The target is a DUF1844 domain-containing protein from a Marinimicrobia bacterium.

Target sequence: MTLQSGLTEDQLFDQLISSIVHTAWLALGRMKHPHTGKVETNLKQAAITIDMLDMLYKRLDRSLKPEEDAYLSSLLGELKDTYEEEIRRQSSGNSSDAPEANA

Starting antibody Fv, with heavy (HC) and light (LC) chains each numbered sequentially: VH: QVQLVQSGAEVKKPGSSVKVSCKASGGIFGNYAISWVRQAPGQGLEWMGGIDMTEGTTNYAQKFQGRVTITADESTSTAYMELSSLRSEDTAVYYCARLDLYLKVYQFWGQGTLVTVSS VL: DIVMTQSPDSLAVSLGERATINCKSSQSVYDDIWKRNFLAWYQQKPGQPPKLLIYWANRRLSGVPDRFSGSGSGTDFTLTISSLQAEDVAVYYCQQLVDEPYTFGQGTKVEIK

Co-folded model of the target and the binder:
Amino acid sequence: MTLQSGLTEDQLFDQLISSIVHTAWLALGRMKHPHTGKVETNLKQAAITIDMLDMLYKRLDRSLKPEEDAYLSSLLGELKDTYEEEIRRQSSGNSSDAPEANA
Amino acid sequence: QVQLVQSGAEVKKPGSSVKVSCKASGGIFGNYAISWVRQAPGQGLEWMGGIDMTEGTTNYAQKFQGRVTITADESTSTAYMELSSLRSEDTAVYYCARLDLYLKVYQFWGQGTLVTVSS
Amino acid sequence: DIVMTQSPDSLAVSLGERATINCKSSQSVYDDIWKRNFLAWYQQKPGQPPKLLIYWANRRLSGVPDRFSGSGSGTDFTLTISSLQAEDVAVYYCQQLVDEPYTFGQGTKVEIK
Repeated sequence: MTLQSGLTEDQLFDQLISSIVHTAWLALGRMKHPHTGKVETNLKQAAITIDMLDMLYKRLDRSLKPEEDAYLSSLLGELKDTYEEEIRRQSSGNSSDAPEANA
Repeated sequence: QVQLVQSGAEVKKPGSSVKVSCKASGGIFGNYAISWVRQAPGQGLEWMGGIDMTEGTTNYAQKFQGRVTITADESTSTAYMELSSLRSEDTAVYYCARLDLYLKVYQFWGQGTLVTVSS
Repeated sequence: DIVMTQSPDSLAVSLGERATINCKSSQSVYDDIWKRNFLAWYQQKPGQPPKLLIYWANRRLSGVPDRFSGSGSGTDFTLTISSLQAEDVAVYYCQQLVDEPYTFGQGTKVEIK
């Protein structure tokens, strides 16, 4: 008897990866939090979450289906690029025209 | 491999309904929506609506509101599109496509289902 | 609904020459939260579903040849094929994914001159 009938190992894996990806986008300030509706950036959490996904990708070497490998590689690239953009934006915004930032 | 397999071609009379299925398989991480896009012969692509496969929320283009119903069976990863009150102008190839909810892309498409409406 | 307008409707280009397709939206396709232009480009050959080439206006999907590139922001976008190959003969569509309904341009047919 399973605790969650009807979910395959592939579906469970998909849900795990999606949860980490969702958390990364939230921490990058690129999604609204579902219950507050607010956009909140936490770059320390974003870095940790992206590093976690990157570490999982490396540990899953040779265990990923070709499409999973391509998707994760591409997604990690997009997440890392977005992190660098946000670091740069906050540095530029803070140094150039430092009006009081909203939350 | 990610695949979207649609049900076969249909020939329908005006005033009837058609229901097309789209079975998604092959994984590739996480939550997605299935959207329906049609293409009349020799014409462009027209977005009809979609359904979030996890949350079950639907959205329809205003043009089809009231005539289209999109449903899903999460346990079989199958989406359905039903179009009622068919007219000859509804003759088209109907595609399902998988929307990546994080990247907002349609990378994976079904093979298309030809629906012919004629009297 | 956001109206997507492509130009030209058809285009004939010699092999190895540059093809340029324009797409204009009636409203900005830039998402202020995502900080991305949700604009995609597709290639469609007869009897086949559309094939994604470009997402987020300028990101090339893995496996798409380097001769395809996208540019633009806000309301004005361009797909460029830097050196047209015989296999690039198709109809090309832009699509916005910022607001539902996720509307397409009317298409641009590319042919060899």

All structures and binding effects here are predictions, not measurements.

## Mutant 1

LC Asp32 has no steady target contact. What does LC Asp32Ser mean for binding?

Result: Predicted binding is essentially unaltered, and the parent sequence stays. Serine makes no steady contact either, which probably explains this.

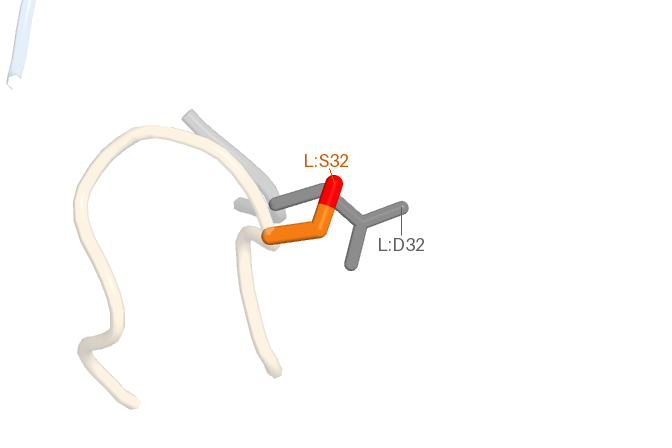
LC Asp32Ser, old side chain gray and new orange, with no target residue (blue elsewhere) close enough to draw. Throughout, dashed lines are the polar contacts of just the one model drawn; the text counts only contacts that most of the models share.

## Mutant 2

HC Gly30Ser accompanies LC Ile33Leu, Trp34Phe and Arg36Lys. The glycine backbone hydrogen-bonds to target Ser18, the isoleucine and tryptophan cover the target's Arg30 loop, and the arginine engages target Thr82 and Glu85. Does the binder become less sticky?

Result: No, it is predicted to be about equally sticky, and the parent sequence stands. Hydrogen bonds to target Ser18, Arg30 and Thr82 disappear, but much of the loop packing and the Glu85 salt bridge survive, which may suffice.

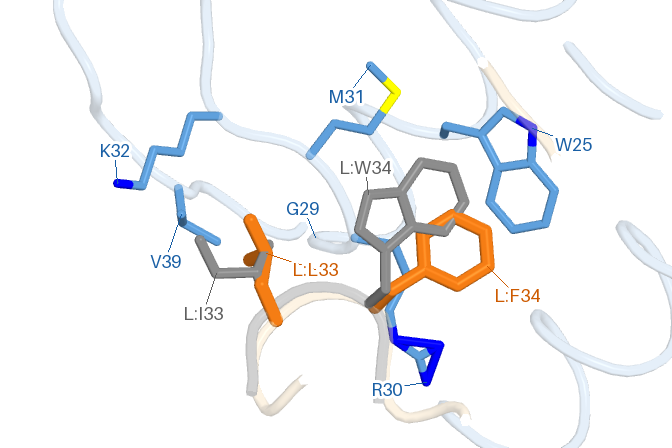
LC Ile33Leu and Trp34Phe beside target Trp25, Arg30 and Met31.

## Mutant 3

HC Ile28 rests against target Glu67 and Tyr71, and LC Ile33 against target Arg30, Met31, Lys32 and Val39. Would you expect HC Ile28Val with LC Ile33Asp to loosen the hold?

Result: Yes, the predicted hold loosens greatly. No reliable placement emerges, so lost hydrophobic packing is only a guess.

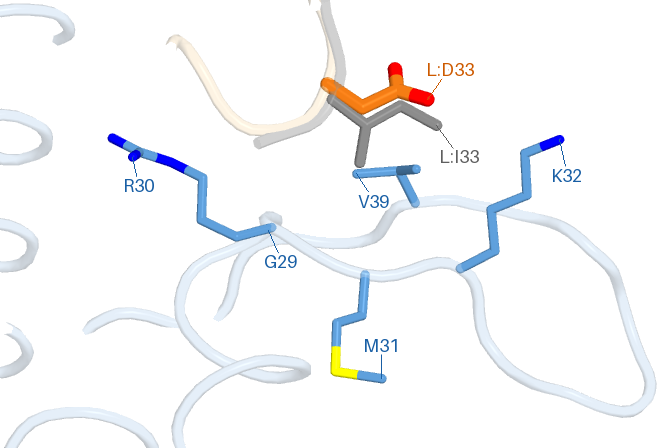
LC Ile33Asp overlaid on the parent pose, near target Arg30, Lys32 and Val39.

## Mutant 4

HC Phe29 nestles among target Phe13, Ile17, Glu68 and Tyr71, while HC Gly30 bonds to target Ser18. LC Tyr55 and Arg59 engage the target's acidic patch around Glu78. Would HC Phe29Leu and Gly30Tyr with LC Tyr55Asp and Arg59Leu compromise the hold?

Result: Yes, severely, by prediction. The complex cannot be modelled confidently. Adding an acid and removing a base opposite target acids plausibly contributes.

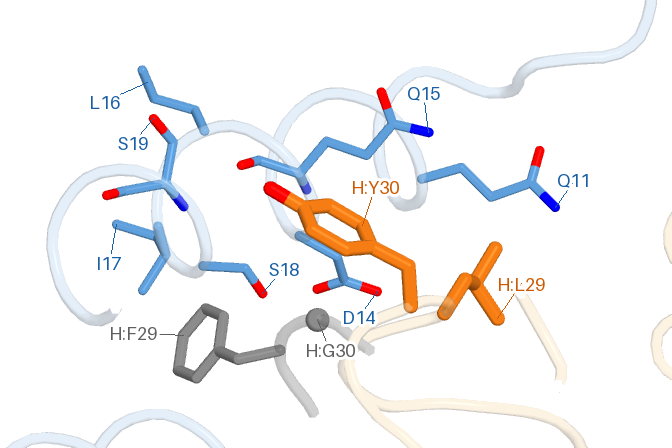
HC Phe29Leu and Gly30Tyr overlaid on the parent pose, near target Asp14, Ile17 and Ser18.

## Mutant 5

HC Asn31 grazes target Ser18. HC Tyr102 lies against target Val21, His22, Trp25 and Met31, hydrogen-bonding to His22 and the Ser18 backbone. How do HC Asn31Tyr and Tyr102Phe affect binding?

Result: Predicted binding is enhanced, and this becomes the parent sequence. HC Tyr31 reaches target Met31. HC Phe102 contacts target Ser18, Val21, His22 and Trp25, its backbone bonding to Trp25. The ring seems to matter more than the hydroxyl, though neither mutation is isolated.

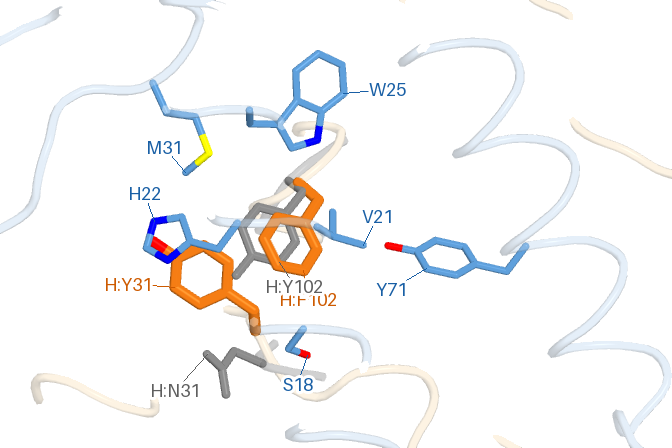
HC Tyr102Phe and Asn31Tyr with target His22, Trp25 and Met31.

## Mutant 6

HC Phe102 covers the target's Val21 and Trp25 patch, while LC Lys35 lies against the like-charged target Arg30 and Arg89. With HC Phe102Arg and LC Lys35Arg, is the binder less sticky?

Result: Yes, it is predicted to be far less sticky. Both arginines keep similar neighbours, but HC Tyr31 and LC Trp34 lose target Met31. Charge on a largely nonpolar patch is the likelier problem.

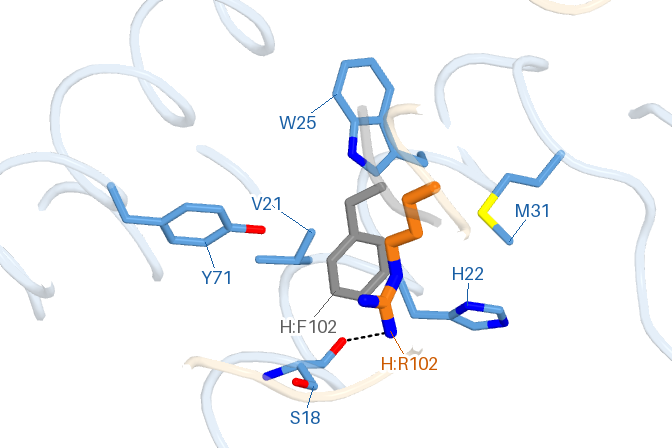
HC Phe102Arg with target Val21, His22 and Trp25.

## Mutant 7

HC Val105 makes no lasting target contact. Should HC Val105Arg loosen the hold?

Result: No, the predicted hold tightens, and the mutation joins the parent sequence. The arginine only brushes target Tyr71, while LC Tyr55 gains a hydrogen bond to target Ser74. Attraction to the acidic target may help, but direct contacts explain little.

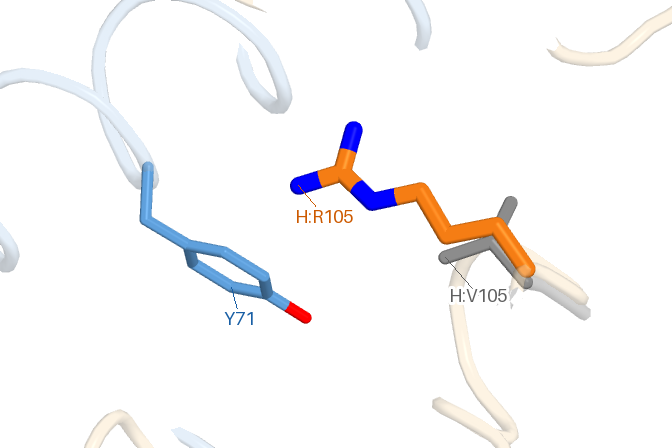
HC Val105Arg near target Tyr71.

## Mutant 8

HC Ile28 touches target Glu67 and Tyr71, and LC Arg59 forms a salt bridge with target Glu78. Would HC Ile28Leu with LC Arg59Ser likely compromise the hold?

Result: Yes, the modelled hold weakens. Leucine keeps the packing and adds target Glu68, so the salt bridge lost with serine is the likelier cause.

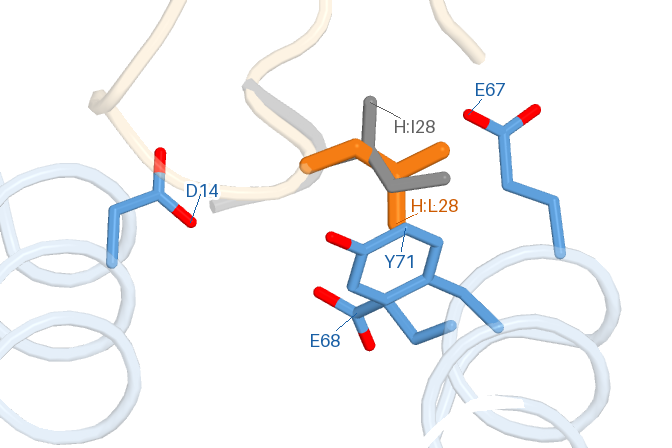
HC Ile28Leu with target Glu67, Glu68 and Tyr71.

## Mutant 9

HC Gly27Pro and Ile28Pro come with LC Asn58Ala and Arg59Lys. The glycine skims target Asp14, the isoleucine meets target Glu67 and Tyr71, the asparagine has no steady partner, and the arginine pairs with target Glu78. What is the binding consequence?

Result: Predicted binding is reduced. The lysine bridges target Glu78 and Asp81, and the alanine touches target Asn102, but HC Pro28 shifts to target Asp14. The prolines may distort their loop.

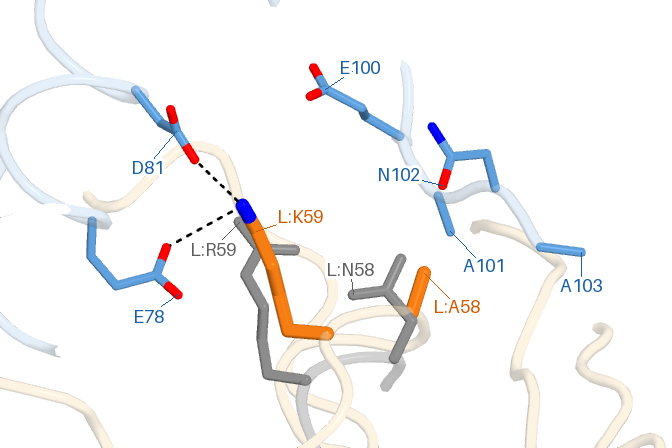
LC Arg59Lys and Asn58Ala with target Glu78, Asp81 and Asn102.

## Mutant 10

HC Tyr31 and Phe102 share the target surface around Met31. LC Asn37 grazes target Glu100, and LC Asn58 lacks steady contact. Do HC Tyr31Ser and Phe102Asp with LC Asn37Thr and Asn58Pro lessen stickiness?

Result: Yes, predicted stickiness falls. The aspartate retains target Val21 and Trp25 but loses Ser18, His22 and Met31, and the other replacements touch little. Lost aromatic packing probably contributes.

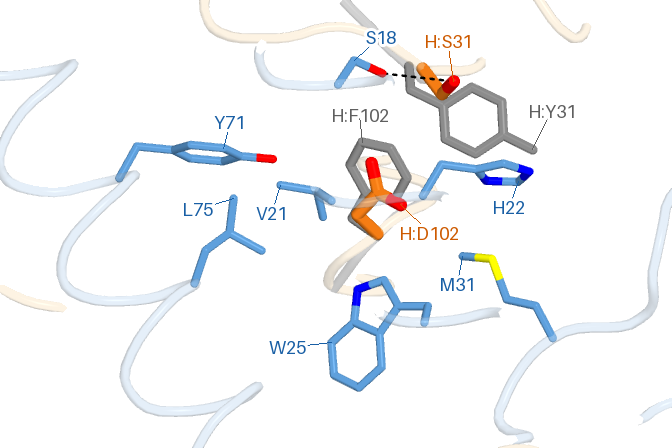
HC Phe102Asp and Tyr31Ser with target Val21, Trp25 and Met31.

## Mutant 11

LC Lys35 leans on target Arg30 and Arg89, while LC Arg36 bonds to target Thr82 and Glu85. Would you expect LC Lys35Gly and Arg36His to loosen the hold?

Result: Yes, the computed hold loosens sharply. Glycine has no steady contact, and histidine scarcely reaches target Glu85. These losses apparently outweigh any relief from charge repulsion.

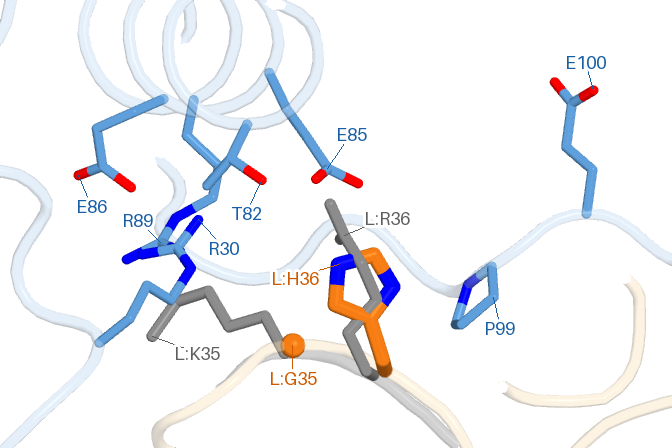
LC Lys35Gly and Arg36His with target Arg30, Glu85 and Arg89.

## Mutant 12

LC Asn37 only skims target Glu100. Is LC Asn37Phe likely to compromise the hold?

Result: Unlikely; the predicted hold is about the same, and the parent sequence remains. The ring finds no steady partner, suggesting a peripheral position.

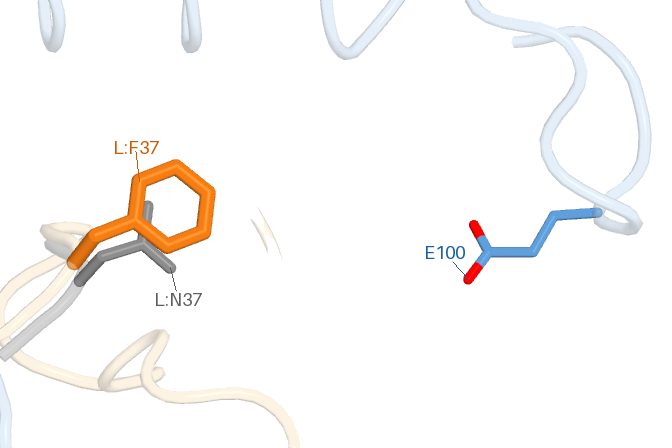
LC Asn37Phe near target Glu100.

## Mutant 13

HC Gly30 brushes target Asp14 and Ser18, HC Tyr31 touches target Met31, and LC Ile33 and Trp34 clasp the target's Arg30 loop. With HC Gly30Ser and Tyr31Asn plus LC Ile33Asn and Trp34Phe, is the binder less sticky?

Result: Yes, it is modelled as less sticky. Serine bonds to target Asp14, but neither asparagine packs well, and phenylalanine loses the hydrogen bonds to target Arg30. Mutant 2 tolerates the same serine and phenylalanine, so suspicion falls on the asparagines.

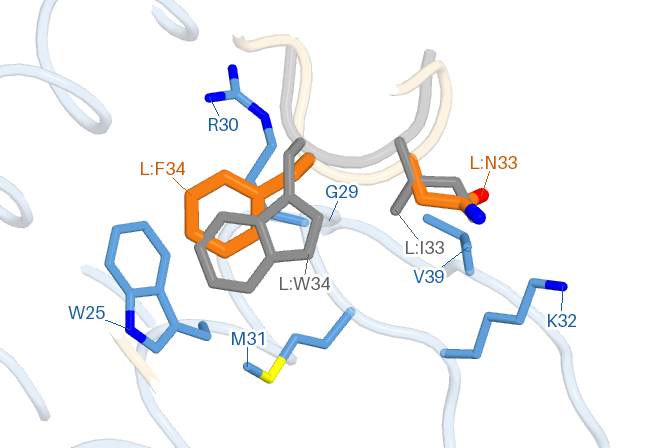
LC Trp34Phe and Ile33Asn with target Trp25, Arg30 and Val39.

## Mutant 14

HC Gly30Arg and Tyr106Ile accompany LC Ile33Leu and Lys35Arg. The glycine grazes target Asp14 and Ser18, the tyrosine lacks steady contact, and both LC residues flank target Arg30. Should the hold loosen?

Result: No, it is predicted to tighten, and all four enter the parent sequence. HC Arg30 meets target Gln15, and LC Leu33 keeps target Arg30 and Val39. LC Arg35 adds a salt bridge to target Glu86. The added contacts may help, but credit cannot be divided.

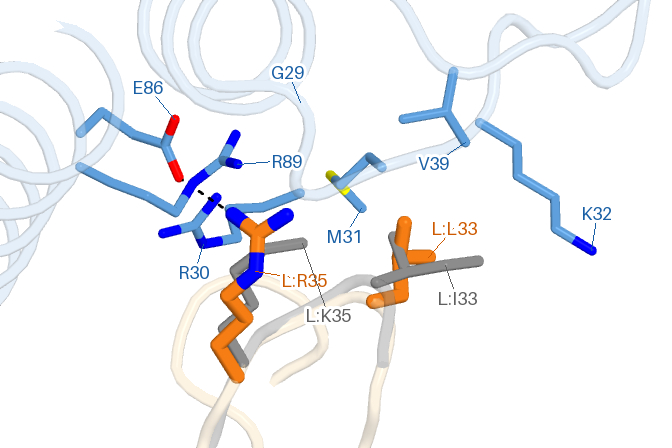
LC Lys35Arg and Ile33Leu with target Arg30, Val39 and Glu86.

## Mutant 15

HC Ile28 and Phe29 meet target Asp14, HC Phe102 covers the target's Trp25 patch, and LC Leu33 touches target Arg30 and Val39. Would HC Ile28Val, Phe29Tyr and Phe102Lys with LC Leu33Thr compromise the hold?

Result: Yes, the predicted loss is large. The tyrosine moves to target Gln15, and the valine and threonine shed packing. The lysine bonds to target Ser18 and Tyr71 but leaves His22 and Met31, again suggesting that charge fits poorly here.

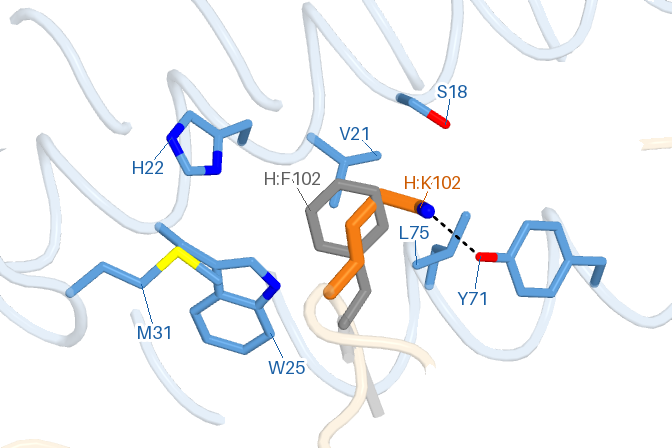
HC Phe102Lys with target Ser18, Trp25 and Tyr71.

## Mutant 16

HC Gly27 skims target Asp14, and HC Leu103 sits against target Tyr71, Leu75 and Glu78. LC Trp34 bonds to target Arg30, and LC Arg36 to target Thr82 and Glu85. How does binding respond to HC Gly27Lys and Leu103Trp with LC Trp34Leu and Arg36Asn?

Result: Predicted binding is greatly reduced. Without a dependable structure, crowding by the new tryptophan and lost LC bonds remain conjectures.

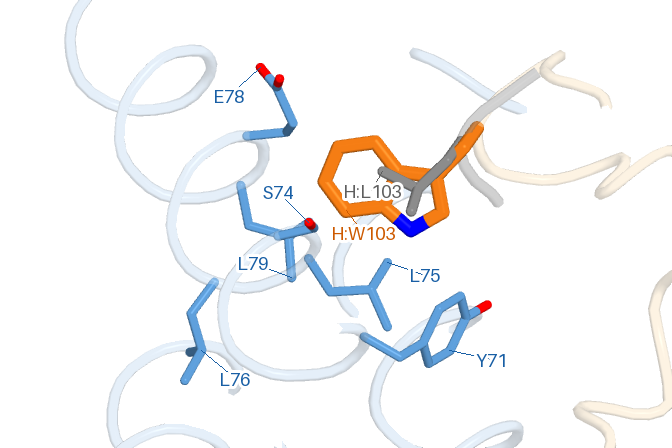
HC Leu103Trp overlaid on the parent pose, near target Tyr71, Leu75 and Glu78.

## Mutant 17

HC Phe29, Arg30 and Leu103 contact target Asp14, Gln15 and Leu75 respectively, while HC Arg105 brushes target Tyr71. Do HC Phe29Asp, Arg30Lys, Leu103Met and Arg105Ser make the binder less sticky?

Result: Yes, predicted stickiness drops steeply. The aspartate meets target Tyr71 and the lysine target Ser18, while HC Met103 and Asp100 lose target Tyr71. Disruption there, plus removal of the helpful HC Arg105, may explain the drop.

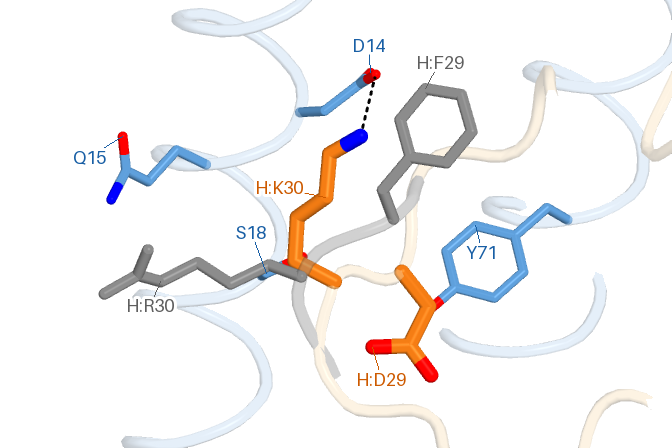
HC Arg30Lys and Phe29Asp with target Asp14, Ser18 and Tyr71.

## What the predictions favor

Mutant 14 is the best design, predicted to bind far better than the start. It carries HC Gly30Arg, Asn31Tyr, Tyr102Phe, Val105Arg and Tyr106Ile, with LC Ile33Leu and Lys35Arg.

Final sequence: VH: QVQLVQSGAEVKKPGSSVKVSCKASGGIFRYYAISWVRQAPGQGLEWMGGIDMTEGTTNYAQKFQGRVTITADESTSTAYMELSSLRSEDTAVYYCARLDLFLKRIQFWGQGTLVTVSS VL: DIVMTQSPDSLAVSLGERATINCKSSQSVYDDLWRRNFLAWYQQKPGQPPKLLIYWANRRLSGVPDRFSGSGSGTDFTLTISSLQAEDVAVYYCQQLVDEPYTFGQGTKVEIK

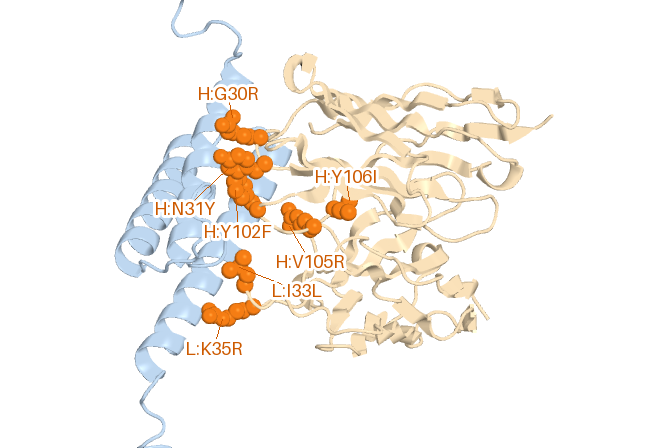
The final complex, target pale blue and binder pale orange, with mutated side chains as orange spheres.

The predictions favor a nonpolar centre: phenylalanine at HC 102 against target Val21 and Trp25, and leucine at HC 103 against target Tyr71 and Leu75, with HC Asp100 bonding to that tyrosine. The target's Arg30 loop suits leucine or isoleucine at LC 33 and an aromatic at LC 34. Around this centre, they favor arginine at HC 105 and basic residues at LC 35, 36 and 59, facing target Glu86, Glu85 and Glu78 respectively.

Most evidence comes from combined mutations, but it argues against charge at HC 102, polar residues at LC 33, prolines at HC 27 and 28, and removing the salt bridges to the target's acidic helix.